The target is a recombinase from Persicobacter, possibly a single domain of it.

Target sequence: MDEYEQWEAEVKKLQEENEGVLKGFQDYLERSGLSEKTIRVHVGNIEFFGNDYLTREDPTSLADGWSMIDEFLGYYFVRKCMWSSPATTRQYITSFKKFYAYYYEVGGISKETLEKVKFELKEGKEDWIDAHGELDELLGWDW

Starting nanobody, numbered sequentially along the chain: DVQLQASGGGSVQAGGSLRLSCVASQNVELFYAMGWYRQVPGSQRERVALIYDGITEYAGSVEGRFTISRDNAKNSIYLQMNNLKPEDSAVYYCRAQLFDDYWGQGTQVTVSS

A model of the two together, with the target as the first chain:
């Protein structure tokens, strides 16, 4: 199996694993009493992060990928995603909080990792939201 | 590779209506977001309408007058534009995003007073 085929197989395997993880996350959110629309938003946010963002180069699991949240919300999401905004950034932060709490509960990450995720989300929030205004100013000056 | 074909532009009297269409060469359900943008010569391209994950959003200047919709069976999105004003005159572009970002070629809308 050549390098490309090996990479492609790794991506497919990871995405198949993520499907099971995301189904468990959906069930967790349903038990929390959230609306179907709200559940779809949170599951979709984690799906985009896990299946598209974390597999764009070297495939990375959701368990390890928490360390890439800062680059995702502070750079990639702002610059590359047409639905990015301060409001959708806050939605992604909530999705990450809920997902990693779930993932800890089911043994997917350690308590130490959960605390690092919580710290990262708290400390990064204002900078990630502010990045939207900064990009708009730069683009306006380039015209 | 994804291709977007925008159409439905034209000339209309103020207060009139037009419906823009954007047909994708791929299944539109695959896109994380789709939308409409417009550009007047000498100005920056501005976002007009966005559809993602069952949610629609609009620029304040068009809210209540414009409606974005998606038809998965026709691999299309639409922009229904009602109560058109001269300031709505622009080239309208559709945009769609998977991981990569795709743009249509644009369609001219001209609203005369």
């Amino acid at each position: 199996m050549d390098e490309y085929e090996q990479w492609e197989a790794e991506v497919k395997k990871l995405q198949e694993e993520n499907e099971g993880v995301l189904k468990g996350f959906q069930d967790y959110l349903e038990r929390s009493g959230l609306s179907e629309k709200t559940i779809r938003v949170h599951v979709g946010n984690i799906e985009f992060f896990g299946n598209d963002y974390l597999t764009r180069e070297d495939p990375t699991s959701l368990a390890d990928g928490w360390s890439m949240i800062d680059e995702f919300l502070g750079y990639y999401f702002v610059r590359k995603c047409m639905w990015s905004s301060p409001a959708t950034t806050r939605q992604y932060i909530t999705s990450f909080k809920k997902f990693y709490a779930y993932y800890y509960e089911v043994g997917g990450i350690s308590k130490e990792t959960l605390e690092k995720v919580k710290f990262e989300l708290k400390e990064g929030k204002e900078d990630w939201i502010d990045a939207h205004g900064e990009l708009d100013e730069l683009l306006g000056w380039d015209w | 590779d994804v291709q977007l074909q925008a159409s439905g532009g034209g000339s209309v009297q103020a207060g009139g209506s037009l419906r823009l269409s954007c047909v994708a060469s791929q299944n539109v359900e695959l896109f994380y977001a789709m939308g409409w943008y417009r550009q007047v010569p000498g100005s920056q391209r501005e976002r007009v309408a966005l559809i993602y994950d069952g949610i629609t959003e609009y620029a304040g200047s068009v809210e209540g007058r414009f409606t974005i919709s998606r038809d998965n069976a026709k691999n299309s999105i639409y922009l229904q534009m009602n109560n058109l004003k001269p300031e709505d005159s622009a080239v309208y572009y559709c945009r769609a995003q998977l991981f990569d970002d795709y743009w249509g070629q644009g369609t001219q809308v001209t609203v005369s007073s």

All structures and outcomes here are computed by a structural model, and though plausible, none has been checked by experiment.

Trial 1, G35Y+I55L, scores far below the starting design. Binder G35 in CDR1 only grazes target M82, and I55 in CDR2 rests against target K37. The variant has no reliable pose. A tyrosine may not fit where glycine sits, but the swaps are not tested separately.

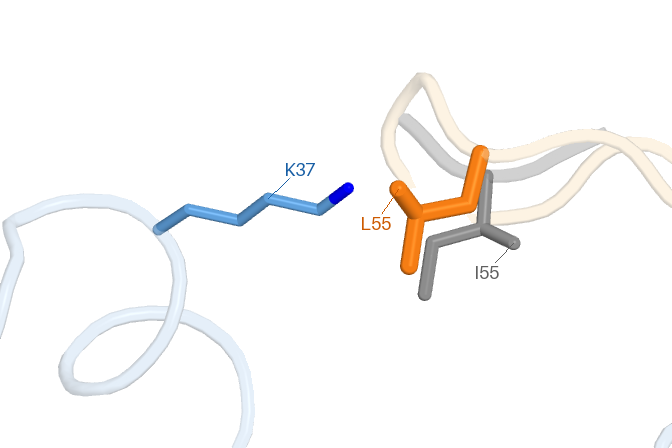
I55L laid onto the earlier pose near target K37, with the old side chain gray, the new one orange and target residues blue. Here and below, any dashes link polar atoms that lie close in one sampled model; the text goes by what most predictions agree on, which may be fewer bonds.

Trial 2 makes A33K+Q97R, and the predicted effect is strongly negative. Binder A33 in CDR1 lies against target M82 and W83, while Q97 in CDR3 hydrogen-bonds to the backbone of target K80 and M82. The model cannot place the variant confidently. Long, charged side chains probably suit this largely nonpolar loop poorly.

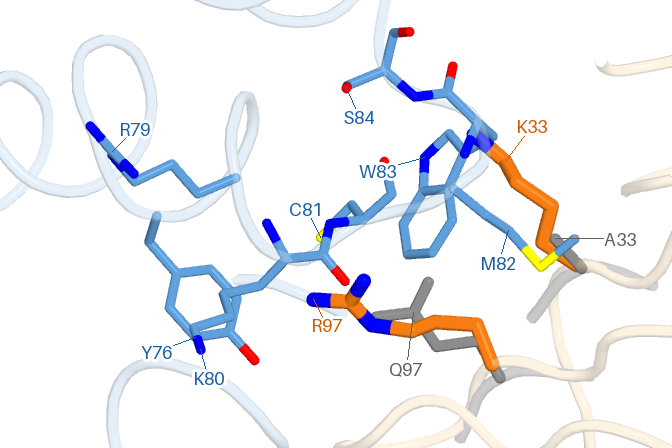
A33K+Q97R laid onto the earlier pose beside target K80, C81, M82 and W83.

In trial 3, Q97L alone is far less likely to bind, by the model. Again no dependable pose emerges. Leucine could offer nonpolar contact with target C81, M82 and W83, but it lacks glutamine's amide, so the hydrogen bonds to the target backbone appear to be what matters.

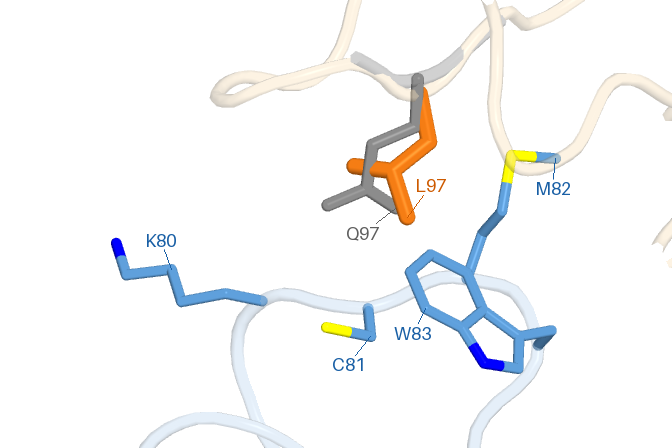
Q97L laid onto the earlier pose beside target K80, C81, M82 and W83.

Trial 4, Y52D in CDR2, is far inferior by the score, so the starting design stays. The binder's tyrosine lies against target W83 and T88, whereas the aspartate variant has no settled pose. A short, charged group is probably a poor substitute for a ring next to tryptophan.

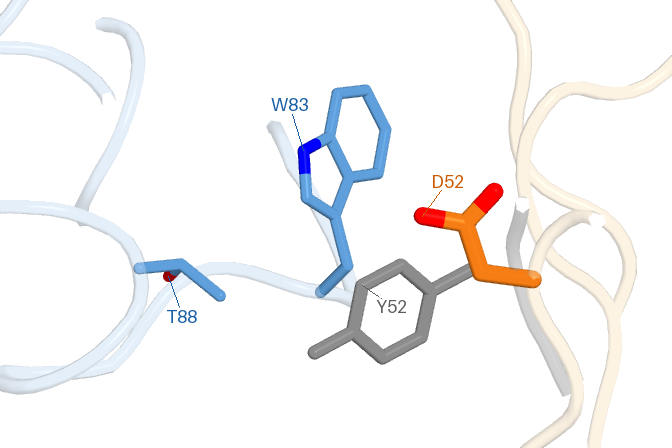
Y52D laid onto the earlier pose near target W83 and T88.

Trial 5, D53F in CDR2, scores far above the start and becomes the best design so far. The binder's aspartate only skims target R40 and V41. Phenylalanine settles against target V41, G44 and W83, and its backbone hydrogen-bonds to R40. Binder I55 also reaches V41. The gain likely comes from covering the helix face that G44, with no side chain, leaves open.

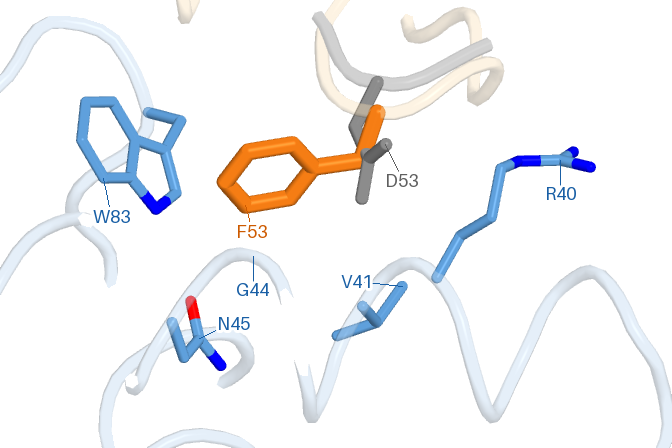
D53F with target R40, V41, G44, N45 and W83.

For Y52Q in trial 6, the predicted effect is negative. Glutamine keeps target W83 but loses T88, and the neighboring binder residues F53 and I55 lose W83 and V41 respectively. The tyrosine ring may help seat CDR2 as a whole.

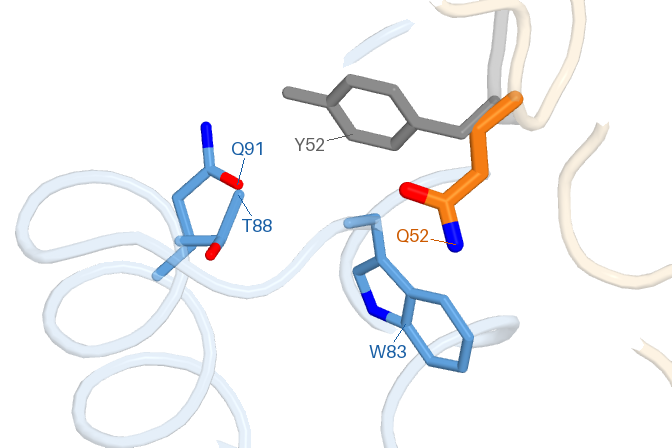
Y52Q with target W83, T88 and Q91.

Trial 7, Y32D+F99P, scores about level with the best design so far and is not kept. In CDR1, binder Y32 touches target F48 and W83 and hydrogen-bonds to target D52. Aspartate retains both aromatic neighbors but brings a like charge near D52. In CDR3, proline gives up F99's contacts with target D52 and R56. New contacts, including framework Y37 with target M82, may compensate.

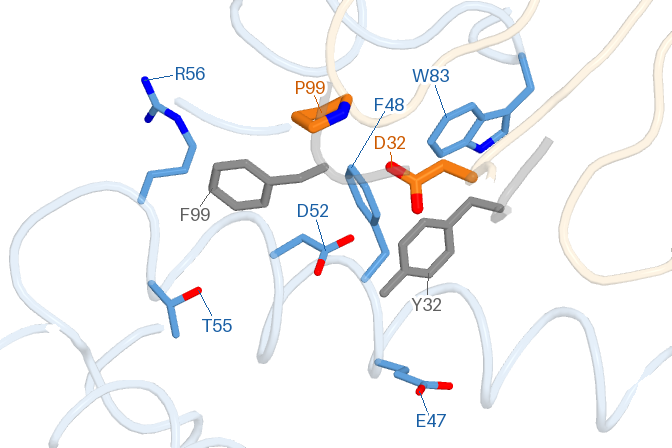
Y32D+F99P with target F48, D52, R56 and W83.

Trial 8, Y52A+Q97R, is far less likely to bind, by the model. It removes the binder's ring beside target W83 and the amide that holds the backbone of K80 and M82, and the pose becomes uncertain. Both positions have already proved sensitive to single swaps, so either could be responsible.

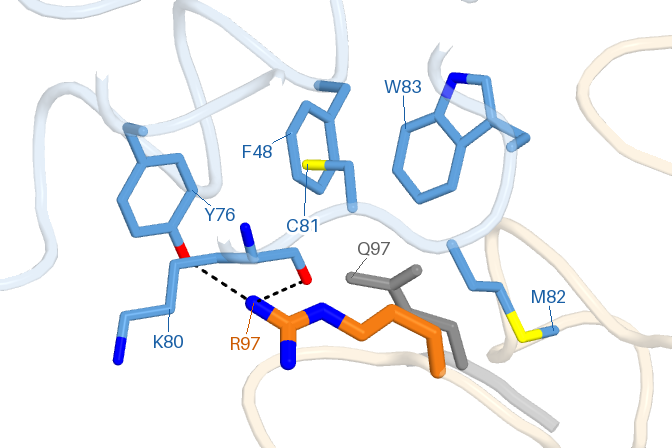
Q97R with target K80, C81, M82 and W83.

With Y32K+L50V, trial 9 has essentially no predicted effect and is set aside. Binder K32 forms a salt bridge with target D52 and still touches F48 and W83. In CDR2, valine keeps leucine's contacts with target M82 and W83. Since designs with either charge at binder position 32 score alike, pairing with D52 seems to count for little.

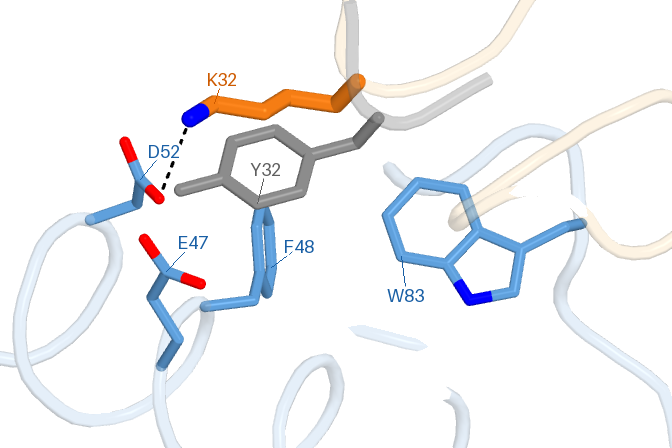
Y32K with target E47, F48, D52 and W83.

Trial 10, F53W+G54R, is far inferior by the score. Binder W53 lies against target G44, N45, F48 and W83, but loses V41 and the backbone bond to R40. Next to it in CDR2, arginine hardly reaches target R40, just like the glycine before it. The larger ring may be too bulky, or the loop may need glycine's flexibility.

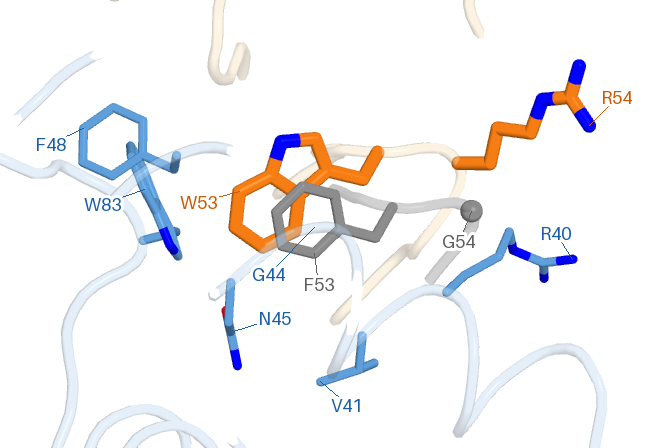
F53W+G54R with target R40, V41, G44, N45, F48 and W83.

Trial 11, Y32W+I55V, scores above the best design so far and replaces it. Binder W32 keeps target F48 and W83, though the hydrogen bond to D52 is absent here, and V55 keeps target K37 and V41. Binder F53 gains F48 while losing its bond to R40, and Y37 meets target M82. A broader ring plausibly suits the aromatic patch, but neither swap can be credited alone.

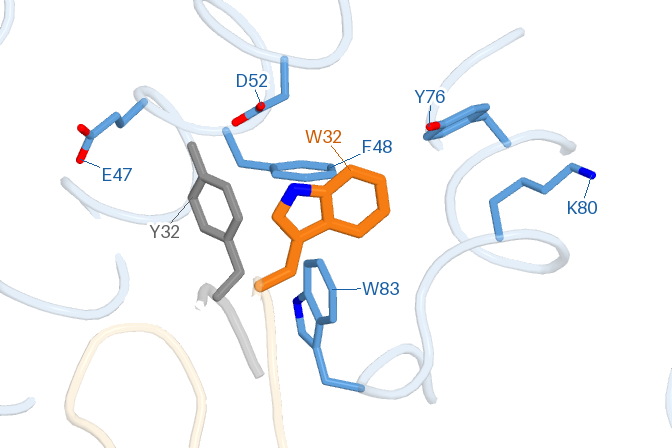
Y32W with target E47, F48, D52 and W83.

The predicted effect of G35W+Q97V in trial 12 is strongly negative. The model finds no convincing pose. Valine cannot make binder Q97's hydrogen bonds to the target backbone, and tryptophan may crowd the space beside target M82.

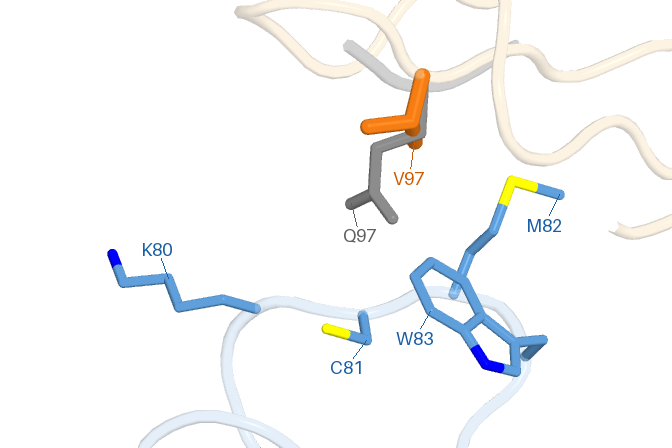
Q97V laid onto the earlier pose beside target K80, C81, M82 and W83.

Trial 13, W32M+F53T, scores far below the best design so far. Binder M32 holds target W83 but not F48. Threonine gives up phenylalanine's contacts with target G44, N45, F48 and W83, only brushing K37 and V41, and binder V55 comes away too. The swaps probably leave too much of the helix uncovered.

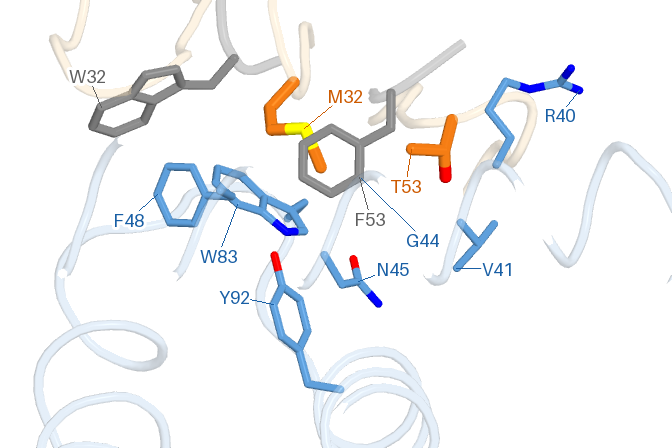
W32M+F53T with target V41, G44, N45, F48 and W83.

In trial 14, Y52R+F53R is much less likely to bind, by the model. Binder R52 stays against target W83 and hydrogen-bonds to N45 and Q91, while R53 trades the ring's packing for a salt bridge with target E47. These polar links apparently cannot repay the lost nonpolar contact.

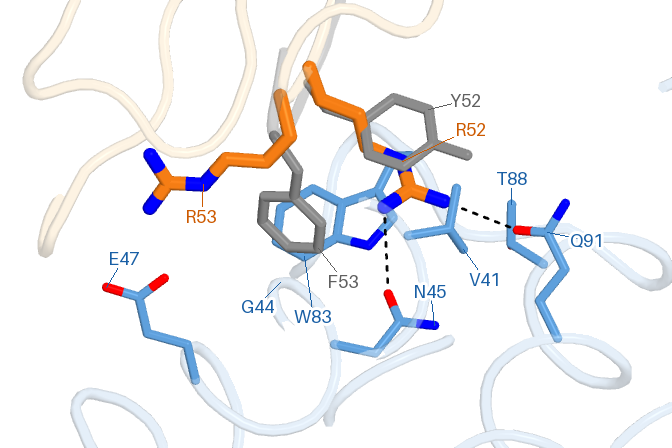
Y52R+F53R with target G44, N45, E47, W83 and Q91.

Trial 15, G35D+L50W, is far inferior by the score. Binder L50 at this stage touches target W83 and W143, but tryptophan finds no stable contact. Aspartate at binder position 35 presses against target M82. A charge beside methionine and an oversized ring are both plausible causes.

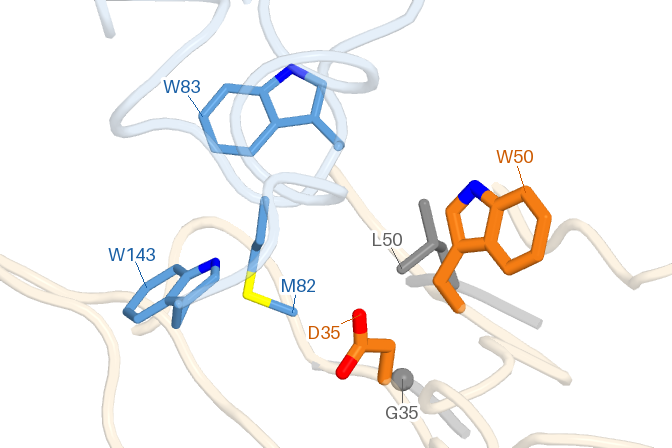
G35D+L50W with target M82, W83 and W143.

Trial 16, L50V+F53L, is superior by the score and is carried forward. Binder V50 touches target M82 as well as W83 and W143. L53 covers target G44 and restores the backbone bond to R40, though it gives up N45, F48 and W83. Binder Y52 gains a hydrogen bond to target N45, while V55 loses K37 and V41. Smaller nonpolar side chains may let CDR2 sit better. L50V was part of the neutral pair in trial 9, so its own share is unclear.

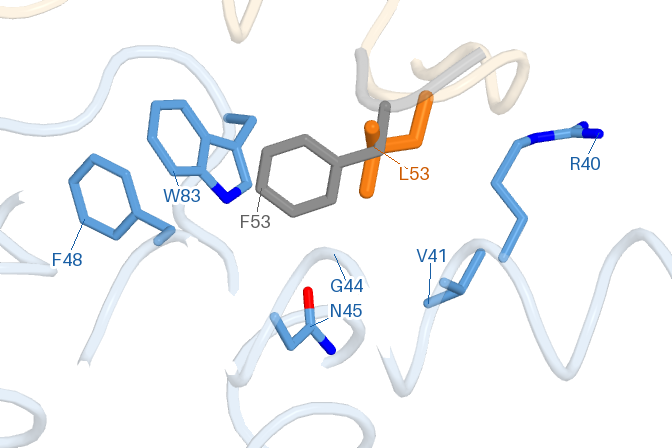
F53L with target R40, V41, G44, N45, F48 and W83.

The best design overall comes from trial 16 and carries Y32W+L50V+D53L+I55V. It scores far above the start, and its predicted interface is confident.

Final sequence: DVQLQASGGGSVQAGGSLRLSCVASQNVELFWAMGWYRQVPGSQRERVAVIYLGVTEYAGSVEGRFTISRDNAKNSIYLQMNNLKPEDSAVYYCRAQLFDDYWGQGTQVTVSS

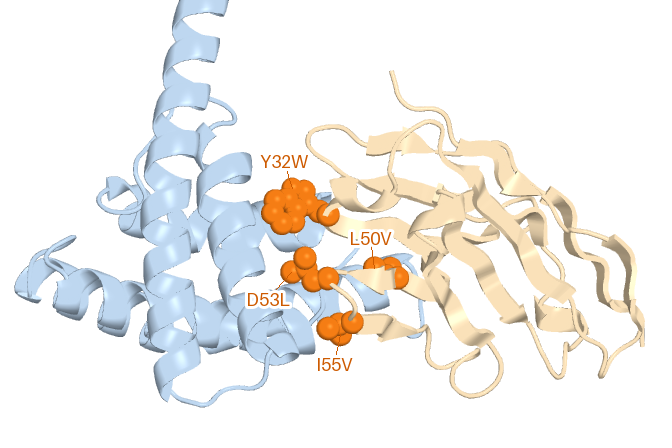
The whole final complex, with the target pale blue, the binder pale orange and side chains that differ from the start as orange spheres.

The predictions favor a binder that surrounds target M82 and W83 and covers the nearby helix around G44 and F48. Binder position 97 wants glutamine, to hydrogen-bond with the backbone of target K80 and M82. Position 52 wants tyrosine, which in the final model lies against W83 and hydrogen-bonds to target N45 and Y92. Position 53 wants a nonpolar side chain, leucine or phenylalanine, over target G44.

The best design also has tryptophan at the more tolerant binder position 32, against target F48 and W83 and now hydrogen-bonded to D52. It keeps small residues at 33 and 35 and a compact aliphatic one at 50, though the evidence for all these comes from paired swaps. Binder R47, E57 and A59 extend the modelled interface to target W143, but are never varied.

The predictions argue against replacing binder Q97 or Y52, and more tentatively against adding bulk or charge at 33, 35 and 54, or tryptophan at 50 and 53. Neither design with a new salt bridge scores better, so the model appears to favor well-fitted nonpolar contact and bonds to the target backbone over charge pairing.